User: How can a small protein grip a site where a helix sets positively charged side chains beside greasy ones, with exposed backbone nearby? That is the problem posed by this phosphonoacetate hydrolase from Oceanospirillaceae, and I have a 70-residue minibinder to start from.

Target: MSKGHAKHQERHHGLSQFGKDLIRRCGSKCELCEAHGVKLTVYEVPPIESDPNYDQCLMLCETCTGQLDKPRTIEPSYWHFLASTMWSDLAPVKIISIALLQHLSVKEDWAAGLLEQVYIDQEEQVWLDQIDLF

Starting binder: QNEEELNEDLEEMLESVYELLEDGESIETVLYYIYWYLEYNEYDEEVKEKFKSKGIELIYKYLKEKALQQ

Predicted structure:
């Protein structure tokens, strides 16, 4: 097994070990759009460190990850639920929601309006500054 | 995957199933965890069926034991 392949397997296994706690936390629903009865994957909110970090993980459906992975495919009307998730007590949910709103706000007045309402503390702003998804 | 690695994986999955049951999670959530674990680790269909059977067996034994405690 090549060195790169072995390292990929170690990360994959580490994320698998979070699965019980992530499924319990998400209740088998996408942690952004709340889709039920769909395939969920572990999504890591950047920055991606050498070891997986549970506090950066989300359980997301393929519709959400598909658009996050290909920002040019983002359909703004799909993301109106960010008005709710931007207030989440789950830090990775709140942080990715605000990062998405910042991206959308360039062209979407409703996203810009929501950003005017959000409070971001210093720790959260430090995390947001490290996100380079878009 | 050799047999020893698959047995370790099965034990890991079953331990998680048991912990979810002890936490009071719904059967739907427990069944979803089994599904997710098998898909995430990309087992072939014969391994998936074996692991599902063992997971369902554990759930059944757990529920039966809880019912008898009443």
């Amino acid at each position: 097994m090549s060195k790169g392949h072995a390292k990929h397997q170690e990360r994959h296994h580490g994320l698998s070990q979070f699965g019980k706690d992530l499924i319990r936390r998400c209740g088998s629903k996408c942690e952004l759009c709340e889709a039920h009865g769909v395939k969920l994957t572990v999504y890591e909110v950047p920055p991606i460190e050498s070891d997986p970090n549970y506090d950066q993980c989300l359980m997301l459906c393929e519709t959400c990850t598909g658009q996050l992975d290909k920002p040019r495919t983002i359909e703004p009307s799909y993301w109106h639920f960010l008005a709710s998730t931007m207030w989440s007590d789950l830090a990775p949910v709140k942080i990715i929601s605000i990062a998405l709103l910042q991206h959308l706000s360039v062209k979407e007045d409703w996203a810009a309006g929501l950003l005017e309402q959000v409070y971001i503390d210093q720790e959260e702003q430090v995390w947001l500054d490290q996100i380079d998804l878009f | 995957q050799n047999e020893e690695e698959l047995n370790e994986d099965l034990e890991e999955m079953l331990e998680s199933v048991y912990e979810l049951l002890e936490d009071g999670e719904s059967i739907e959530t427990v069944l979803y965890y089994i599904y997710w674990y098998l898909e995430y680790n990309e087992y072939d269909e014969e391994v998936k069926e074996k692991f599902k059977s063992k997971g369902i067996e554990l759930i059944y034994k757990y529920l039966k034991e809880k019912a008898l405690q009443q």

Advisor: A binder has to cover nonpolar surface while leaving charges and backbone groups with partners or water. All structures and binding effects here are computed, not measured.

In the starting model, the binder's first helix and following loop face target Lys20 and Arg24, through binder Ser16, Glu19, Leu20, Asp23 and Glu25. Its second helix lays Tyr32, Tyr33, Trp36, Tyr40 and Asn41 along the target's helix from His12 to Ile23 and the adjoining loop and strands. Each round's replacements go into the template, the best binder so far.

User: Can I order Glu12Leu with Tyr32Ile without worrying about losing binding?

Advisor: No, predicted binding drops. Binder Tyr32 rests against target Ile23, Ser28 and Leu40 and hydrogen-bonds to the backbone of Val38 and Leu40. Isoleucine keeps only Ser28, and binder Trp36 loses its bond to the target's Leu40 backbone. Binder Leu12 also gives up glutamate's faint contact with target His13 and Gln17, so either replacement could be responsible.

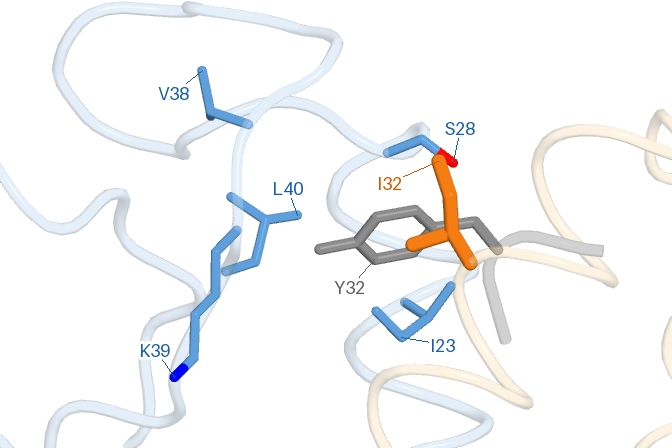
Binder Tyr32Ile near target Ile23, Ser28, Val38 and Leu40, with the old side chain gray, the new one orange and target residues blue. Each close-up shows one of several predicted models, with close polar atoms joined by dashes; the text counts only contacts that most of the models share.

User: Which direction does binding move with Leu20Gln and Tyr32His?

Advisor: Sharply downward in the prediction, which finds no reliable arrangement for the complex. Glutamine puts a polar amide where binder Leu20 leans on target Lys20, and histidine is shorter and more polar than tyrosine. Their effects can't be separated.

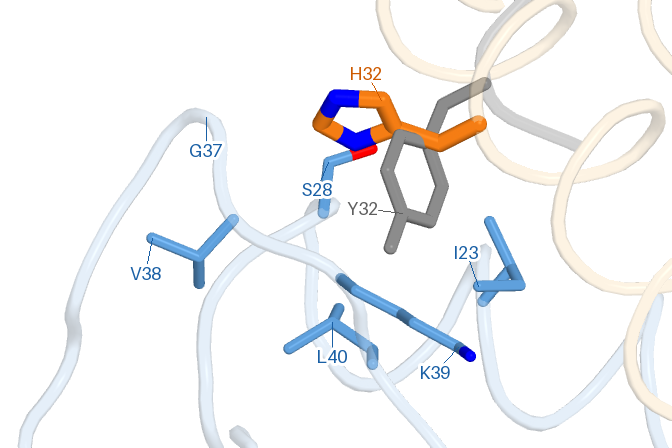
Binder Tyr32His with target Ile23, Ser28 and Gly37 through Leu40.

User: Suppose someone swaps in Glu19Trp and Trp36Ile. Is that an upgrade?

Advisor: No, a large predicted downgrade, with the binder's placement left uncertain. Binder Glu19 forms a salt bridge with target Lys20, which tryptophan cannot do. Binder Trp36 spans target Gly19, Ile23, Val42 and Met59 and bonds to the Leu40 backbone, whereas isoleucine has neither its breadth nor its ring NH. Either loss might suffice.

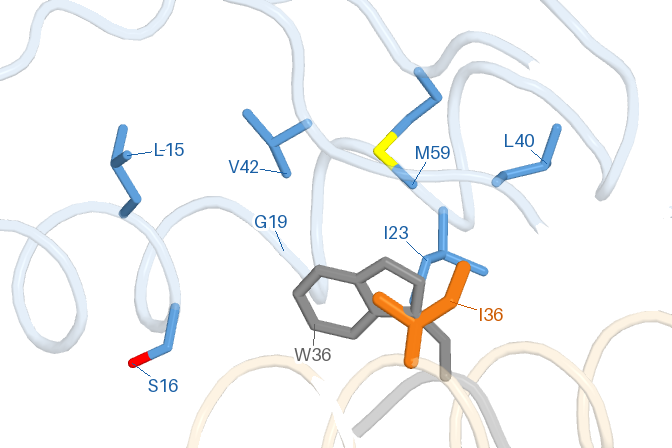
Binder Trp36Ile among target Gly19, Ile23, Leu40, Val42 and Met59.

User: Will Tyr33His with Asn41Ser let the binder engage the target more strongly?

Advisor: No, it is expected to engage far less strongly, and no dependable pose emerges. Binder Tyr33 covers target Gly19, Lys20 and Ile23; since glycine has no side chain, a broad ring can lie close to the helix there. Binder Asn41 hydrogen-bonds to target Ser16. Both replacements are smaller and may fall short of those partners.

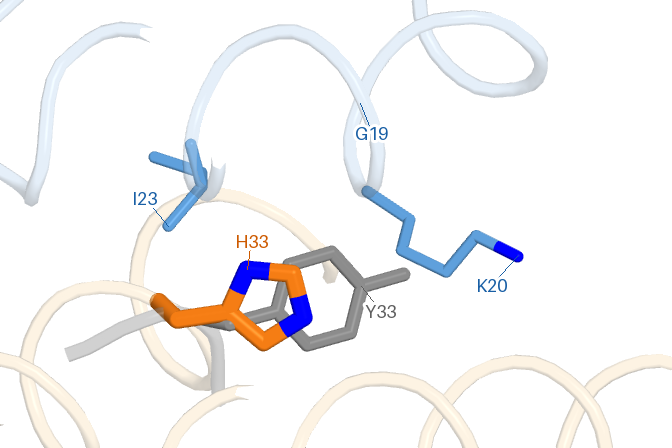
Binder Tyr33His beside target Gly19, Lys20 and Ile23.

User: I'd welcome your opinion on whether Tyr40Met pushes affinity up or down.

Advisor: Down, by a large computed margin. Methionine still touches target His12, Leu15 and Ser16 and keeps the hydrogen bond from the binder's backbone to His12. Gone are the ring and tyrosine's bond to the His12 backbone. A flexible chain may cover this surface less well than a flat ring. The starting design remains the template.

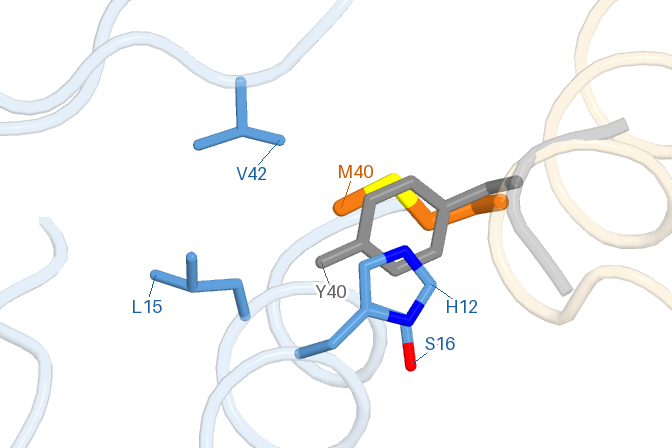
Binder Tyr40Met with target His12, Leu15, Ser16 and Val42.

User: Can I order Glu28Lys without losing binding?

Advisor: Yes, predicted binding holds steady. Binder Glu28, in the second helix, only grazes target Ser28, and lysine finds no lasting partner. Charge reversal seems to matter little at this fringe. Without a gain, it isn't kept.

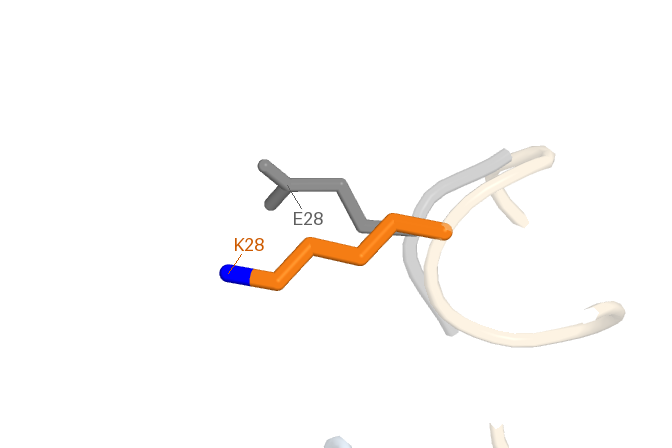
Binder Glu28Lys, with no target residue near enough to draw.

User: Which way does binding move with Asn41His?

Advisor: Upward, in the model. Histidine keeps asparagine's hydrogen bond to target Ser16, while the backbone of binder Tyr40 loses its bond to target His12. The contacts don't explain the gain, though a rigid ring may present its polar nitrogen more favorably. His41 joins the template.

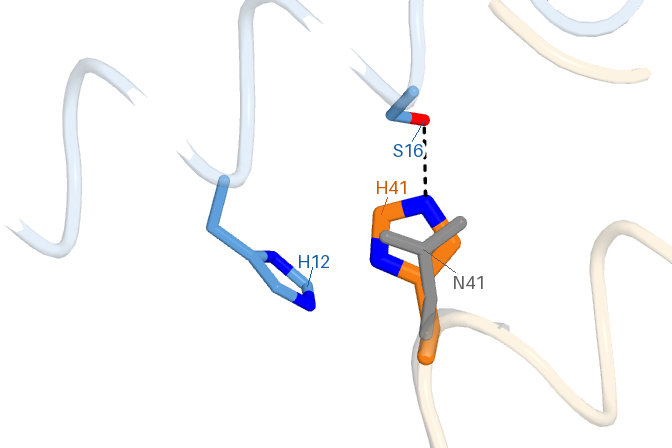
Binder Asn41His next to target His12 and Ser16.

User: Suppose Glu19Asp and Tyr40Phe go in together. Is that an upgrade?

Advisor: Yes, a predicted upgrade, and both enter the template. The shorter Asp19 retains the contact and salt bridge with target Lys20. Phe40 still covers target His12, Leu15 and Ser16; tyrosine's bond to the His12 backbone goes, but the bond from the binder's own backbone to His12 returns.

Neither replacement can take sole credit. Still, phenylalanine and methionine both lack the hydroxyl, so their contrasting results suggest that the ring is what counts.

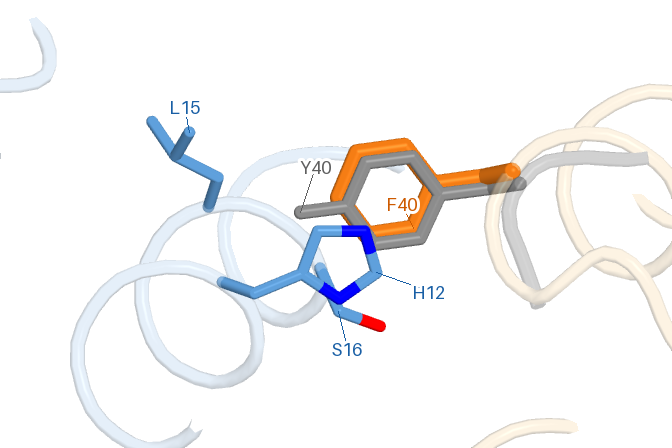
Binder Tyr40Phe against target His12, Leu15 and Ser16.

User: Will Tyr32Ala with Lys54Glu make the binder engage more strongly?

Advisor: No, about as strongly in the prediction, so neither is kept. Alanine retains only target Ser28, and binder Trp36 loses target Ile23 and its Leu40 backbone bond. Position 54, in the third helix, has no steady target contact either way.

New contacts may compensate: binder Glu12 hydrogen-bonds to target Gln17, binder Thr29 meets target Ile23, and binder Glu39 meets target Lys39. Tyr32 is apparently dispensable in this setting, which cautions against blaming it alone for the earlier losses.

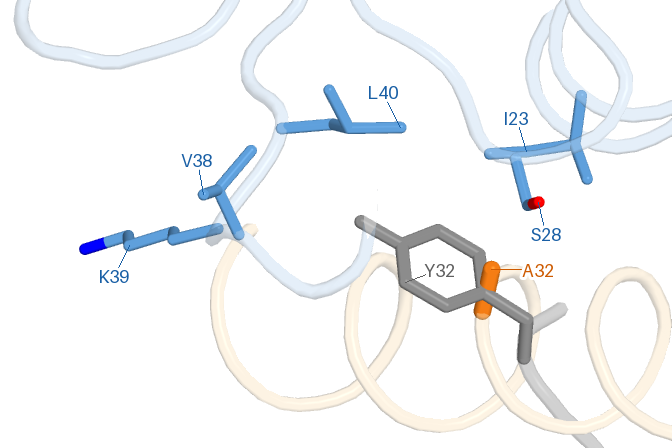
Binder Tyr32Ala near target Ile23, Ser28 and Val38 through Leu40.

User: In your opinion, does Asp23Val push affinity up or down?

Advisor: Neither, the prediction suggests. At the end of the binder's first helix, a salt bridge to target Arg24 gives way to nonpolar contact with the same residue, and binder Phe40 loses its backbone bond to target His12. Arginine offers a hydrocarbon stem as well as a charge, which may make this an even trade. Asp23 stays.

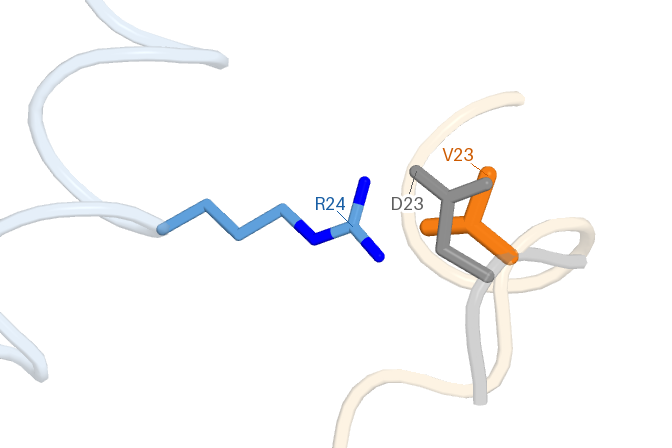
Binder Asp23Val beside target Arg24.

User: Can I order Ser16Gln without worrying about binding?

Advisor: No, modelled binding falls, so serine stays. Glutamine keeps serine's contact with target Lys20 and adds hydrogen bonds to the backbone of target Gln17 and Lys20. Those additions don't account for a loss. Perhaps the longer chain crowds the helices, or burying its amide costs more than the bonds repay.

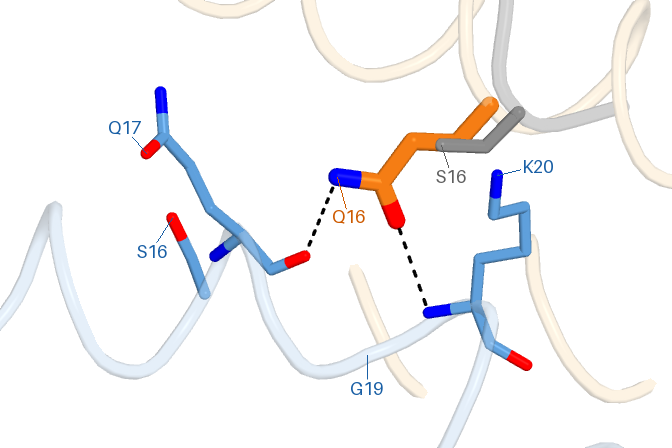
Binder Ser16Gln with target Ser16, Gln17, Gly19 and Lys20.

User: Which direction does binding take with Tyr35Asn?

Advisor: Downward, as computed, and it is set aside. Binder Tyr35 only brushes target Lys39, and asparagine makes no steady contact. However, neighboring binder Trp36 loses its bond to the target's Leu40 backbone. Tyr35 may help position that tryptophan, or asparagine, a poor helix former, may unsettle the segment.

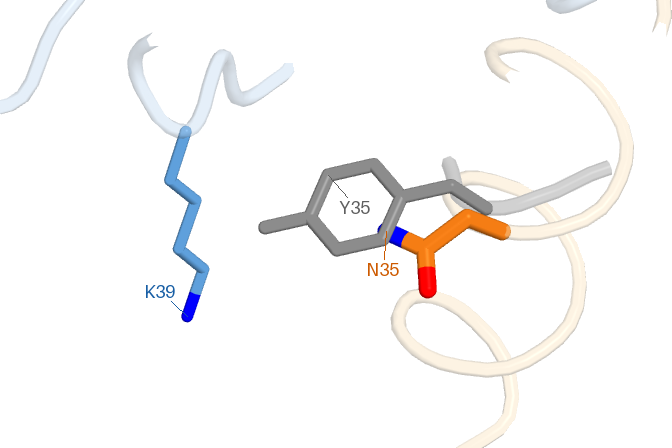
Binder Tyr35Asn near target Lys39.

User: Suppose someone swaps in Glu25Asp. Is that an upgrade?

Advisor: No, more of a wash in the prediction. In the template, this binder loop residue both touches target Arg24 and forms a salt bridge with it, and aspartate does the same. The loop and the long arginine can probably absorb the difference in reach. Glu25 remains.

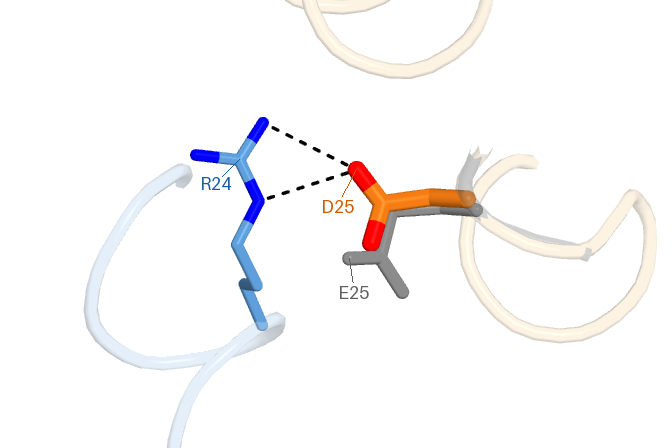
Binder Glu25Asp beside target Arg24.

User: Will Gln1Pro with Tyr60Ile strengthen engagement?

Advisor: No, expected binding is about the same, and neither is adopted. One lies at the binder's N-terminus and the other in its third helix. Neither holds a target contact before or after, which fits the flat result.

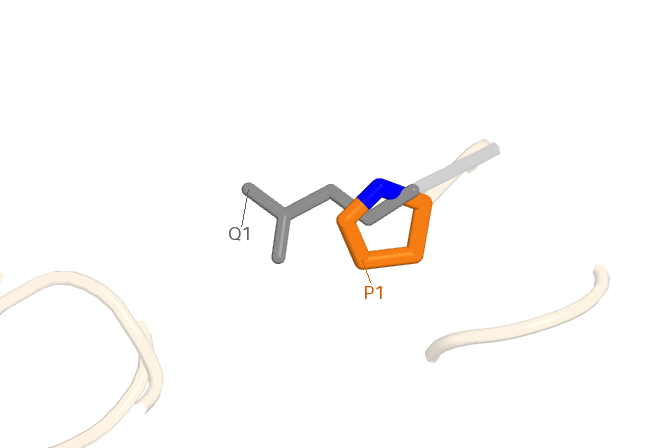
Binder Gln1Pro, with no target residue within drawing range.

User: I'd welcome your view on whether Leu20Arg with Tyr37Ala sends affinity up or down.

Advisor: Far down in the prediction, which cannot place the binder with confidence. In the template, binder Leu20 nestles against target Lys20 and Arg24, so arginine would bring positive charge between like charges. Alanine also removes binder Tyr37's light touch on target Ser16. Repulsion is plausible, but the pair doesn't isolate it.

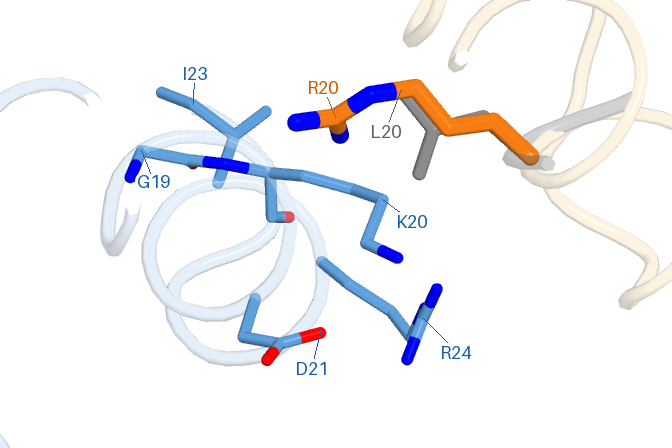
Binder Leu20Arg, laid onto the earlier design's pose, with target Gly19, Lys20, Asp21, Ile23 and Arg24.

User: Can I order Leu20Phe without risking binding?

Advisor: No, predicted binding drops steeply. Phenylalanine keeps target Lys20 and Arg24 and even reaches Ile23. But binder Asp19 no longer lies snugly against target Lys20, and binder Phe40 loses its backbone bond to target His12. The larger ring may lever the interface out of position, so being hydrophobic doesn't seem sufficient here.

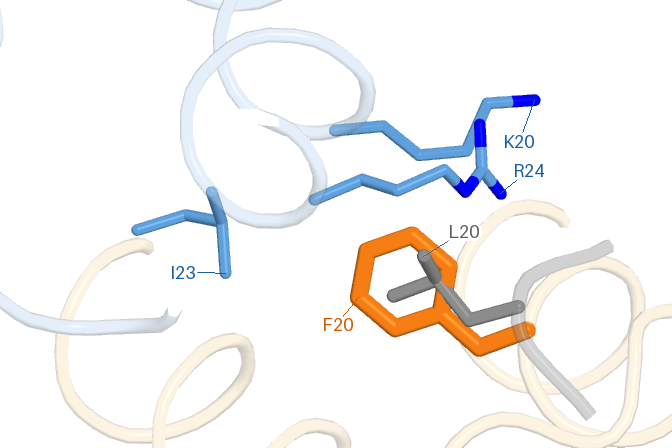
Binder Leu20Phe among target Lys20, Ile23 and Arg24.

User: Which way does binding move with Leu20Met and Tyr33Phe?

Advisor: Downward, the model says. Binder Phe33 preserves tyrosine's contacts with target Gly19, Lys20 and Ile23. Binder Met20 keeps target Lys20 but lets go of Arg24, and binder Asp19 again loses its close fit against that lysine. This points toward methionine's unbranched shape, though the missing tyrosine hydroxyl could contribute.

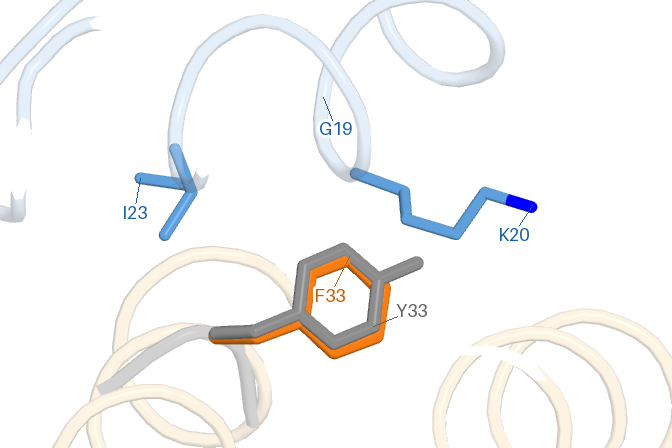
Binder Tyr33Phe over target Gly19, Lys20 and Ile23.

User: Suppose Leu20Asn and Tyr35Gln are swapped in. Is that an upgrade?

Advisor: No, a large predicted downgrade. Short, polar asparagine only skims target Lys20 and Arg24, whose hydrocarbon stems probably suit leucine better. Glutamine loses binder Tyr35's faint contact with target Lys39. Both positions have suffered from lone replacements, so both may contribute. Leu20 and Tyr35 stay in the template.

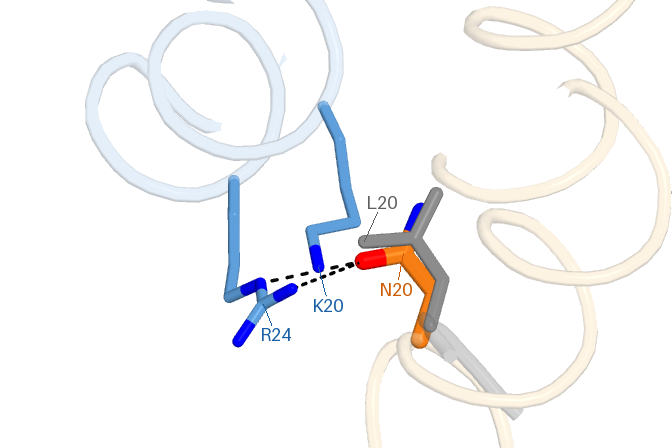
Binder Leu20Asn beside target Lys20 and Arg24.

User: Will Glu12Gln with Ser16Glu let the binder engage more strongly?

Advisor: No, less strongly in the prediction, so neither is kept. Binder Glu16 adds a salt bridge to its contact with target Lys20, but binder Trp36 loses its bond to the target's Leu40 backbone. Binder Glu12 grazes target His13, Ser16 and Gln17, while glutamine grazes only Ser16. As with Ser16Gln, extra length at position 16 may cost more than a new bond earns, although Glu12Gln clouds the attribution.

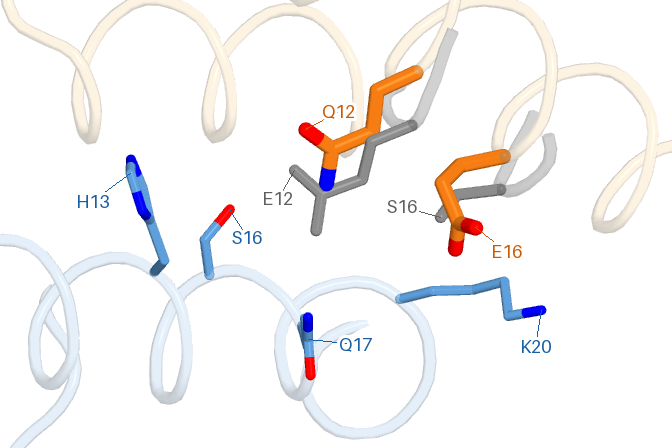
Binder Glu12Gln and Ser16Glu with target His13, Ser16, Gln17 and Lys20.

User: Which design comes out best overall?

Advisor: The template carrying Glu19Asp, Tyr40Phe and Asn41His. It is predicted to bind far better than the start, with a confidently modelled interface.

Final binder: QNEEELNEDLEEMLESVYDLLEDGESIETVLYYIYWYLEFHEYDEEVKEKFKSKGIELIYKYLKEKALQQ

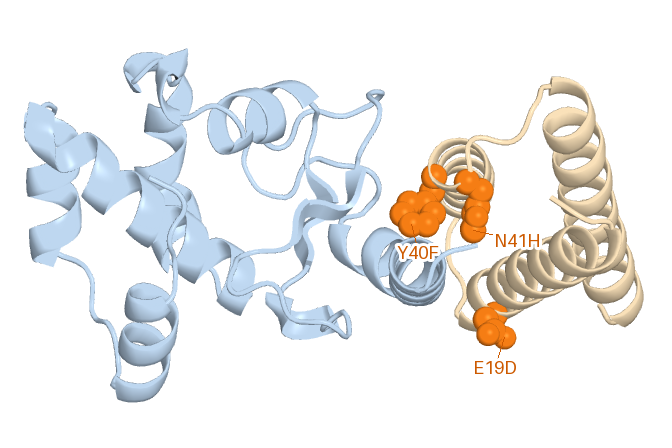
The whole final complex, with the target pale blue, the binder pale orange and side chains that differ from the start as orange spheres.

User: So what does this target want from a binder?

Advisor: The predictions favor aromatic rings along the binder's second helix: Tyr33 over target Gly19, Lys20 and Ile23, Trp36 reaching Val42 and Met59, and Phe40 against His12, Leu15 and Ser16. The case for Tyr33 and Trp36 rests on their contacts and on paired replacements. Binder His41 is favored as the partner for target Ser16, and Tyr35 is worth keeping despite its slight contact. Binder Tyr32 bonds to the target's loop backbone, but can be spared in at least one setting.

Facing target Lys20 and Arg24, they favor a small residue at binder position 16, an acid at 19 and leucine at 20, where every variant tried fares worse. Position 23 accepts aspartate or valine, and 25 either acid.

They argue against longer side chains at 16, bulky or polar ones at 20, and a flexible chain in place of the ring at 40. On this site, an added contact often brings no predicted gain, and the fit of the neighboring residues appears to matter more.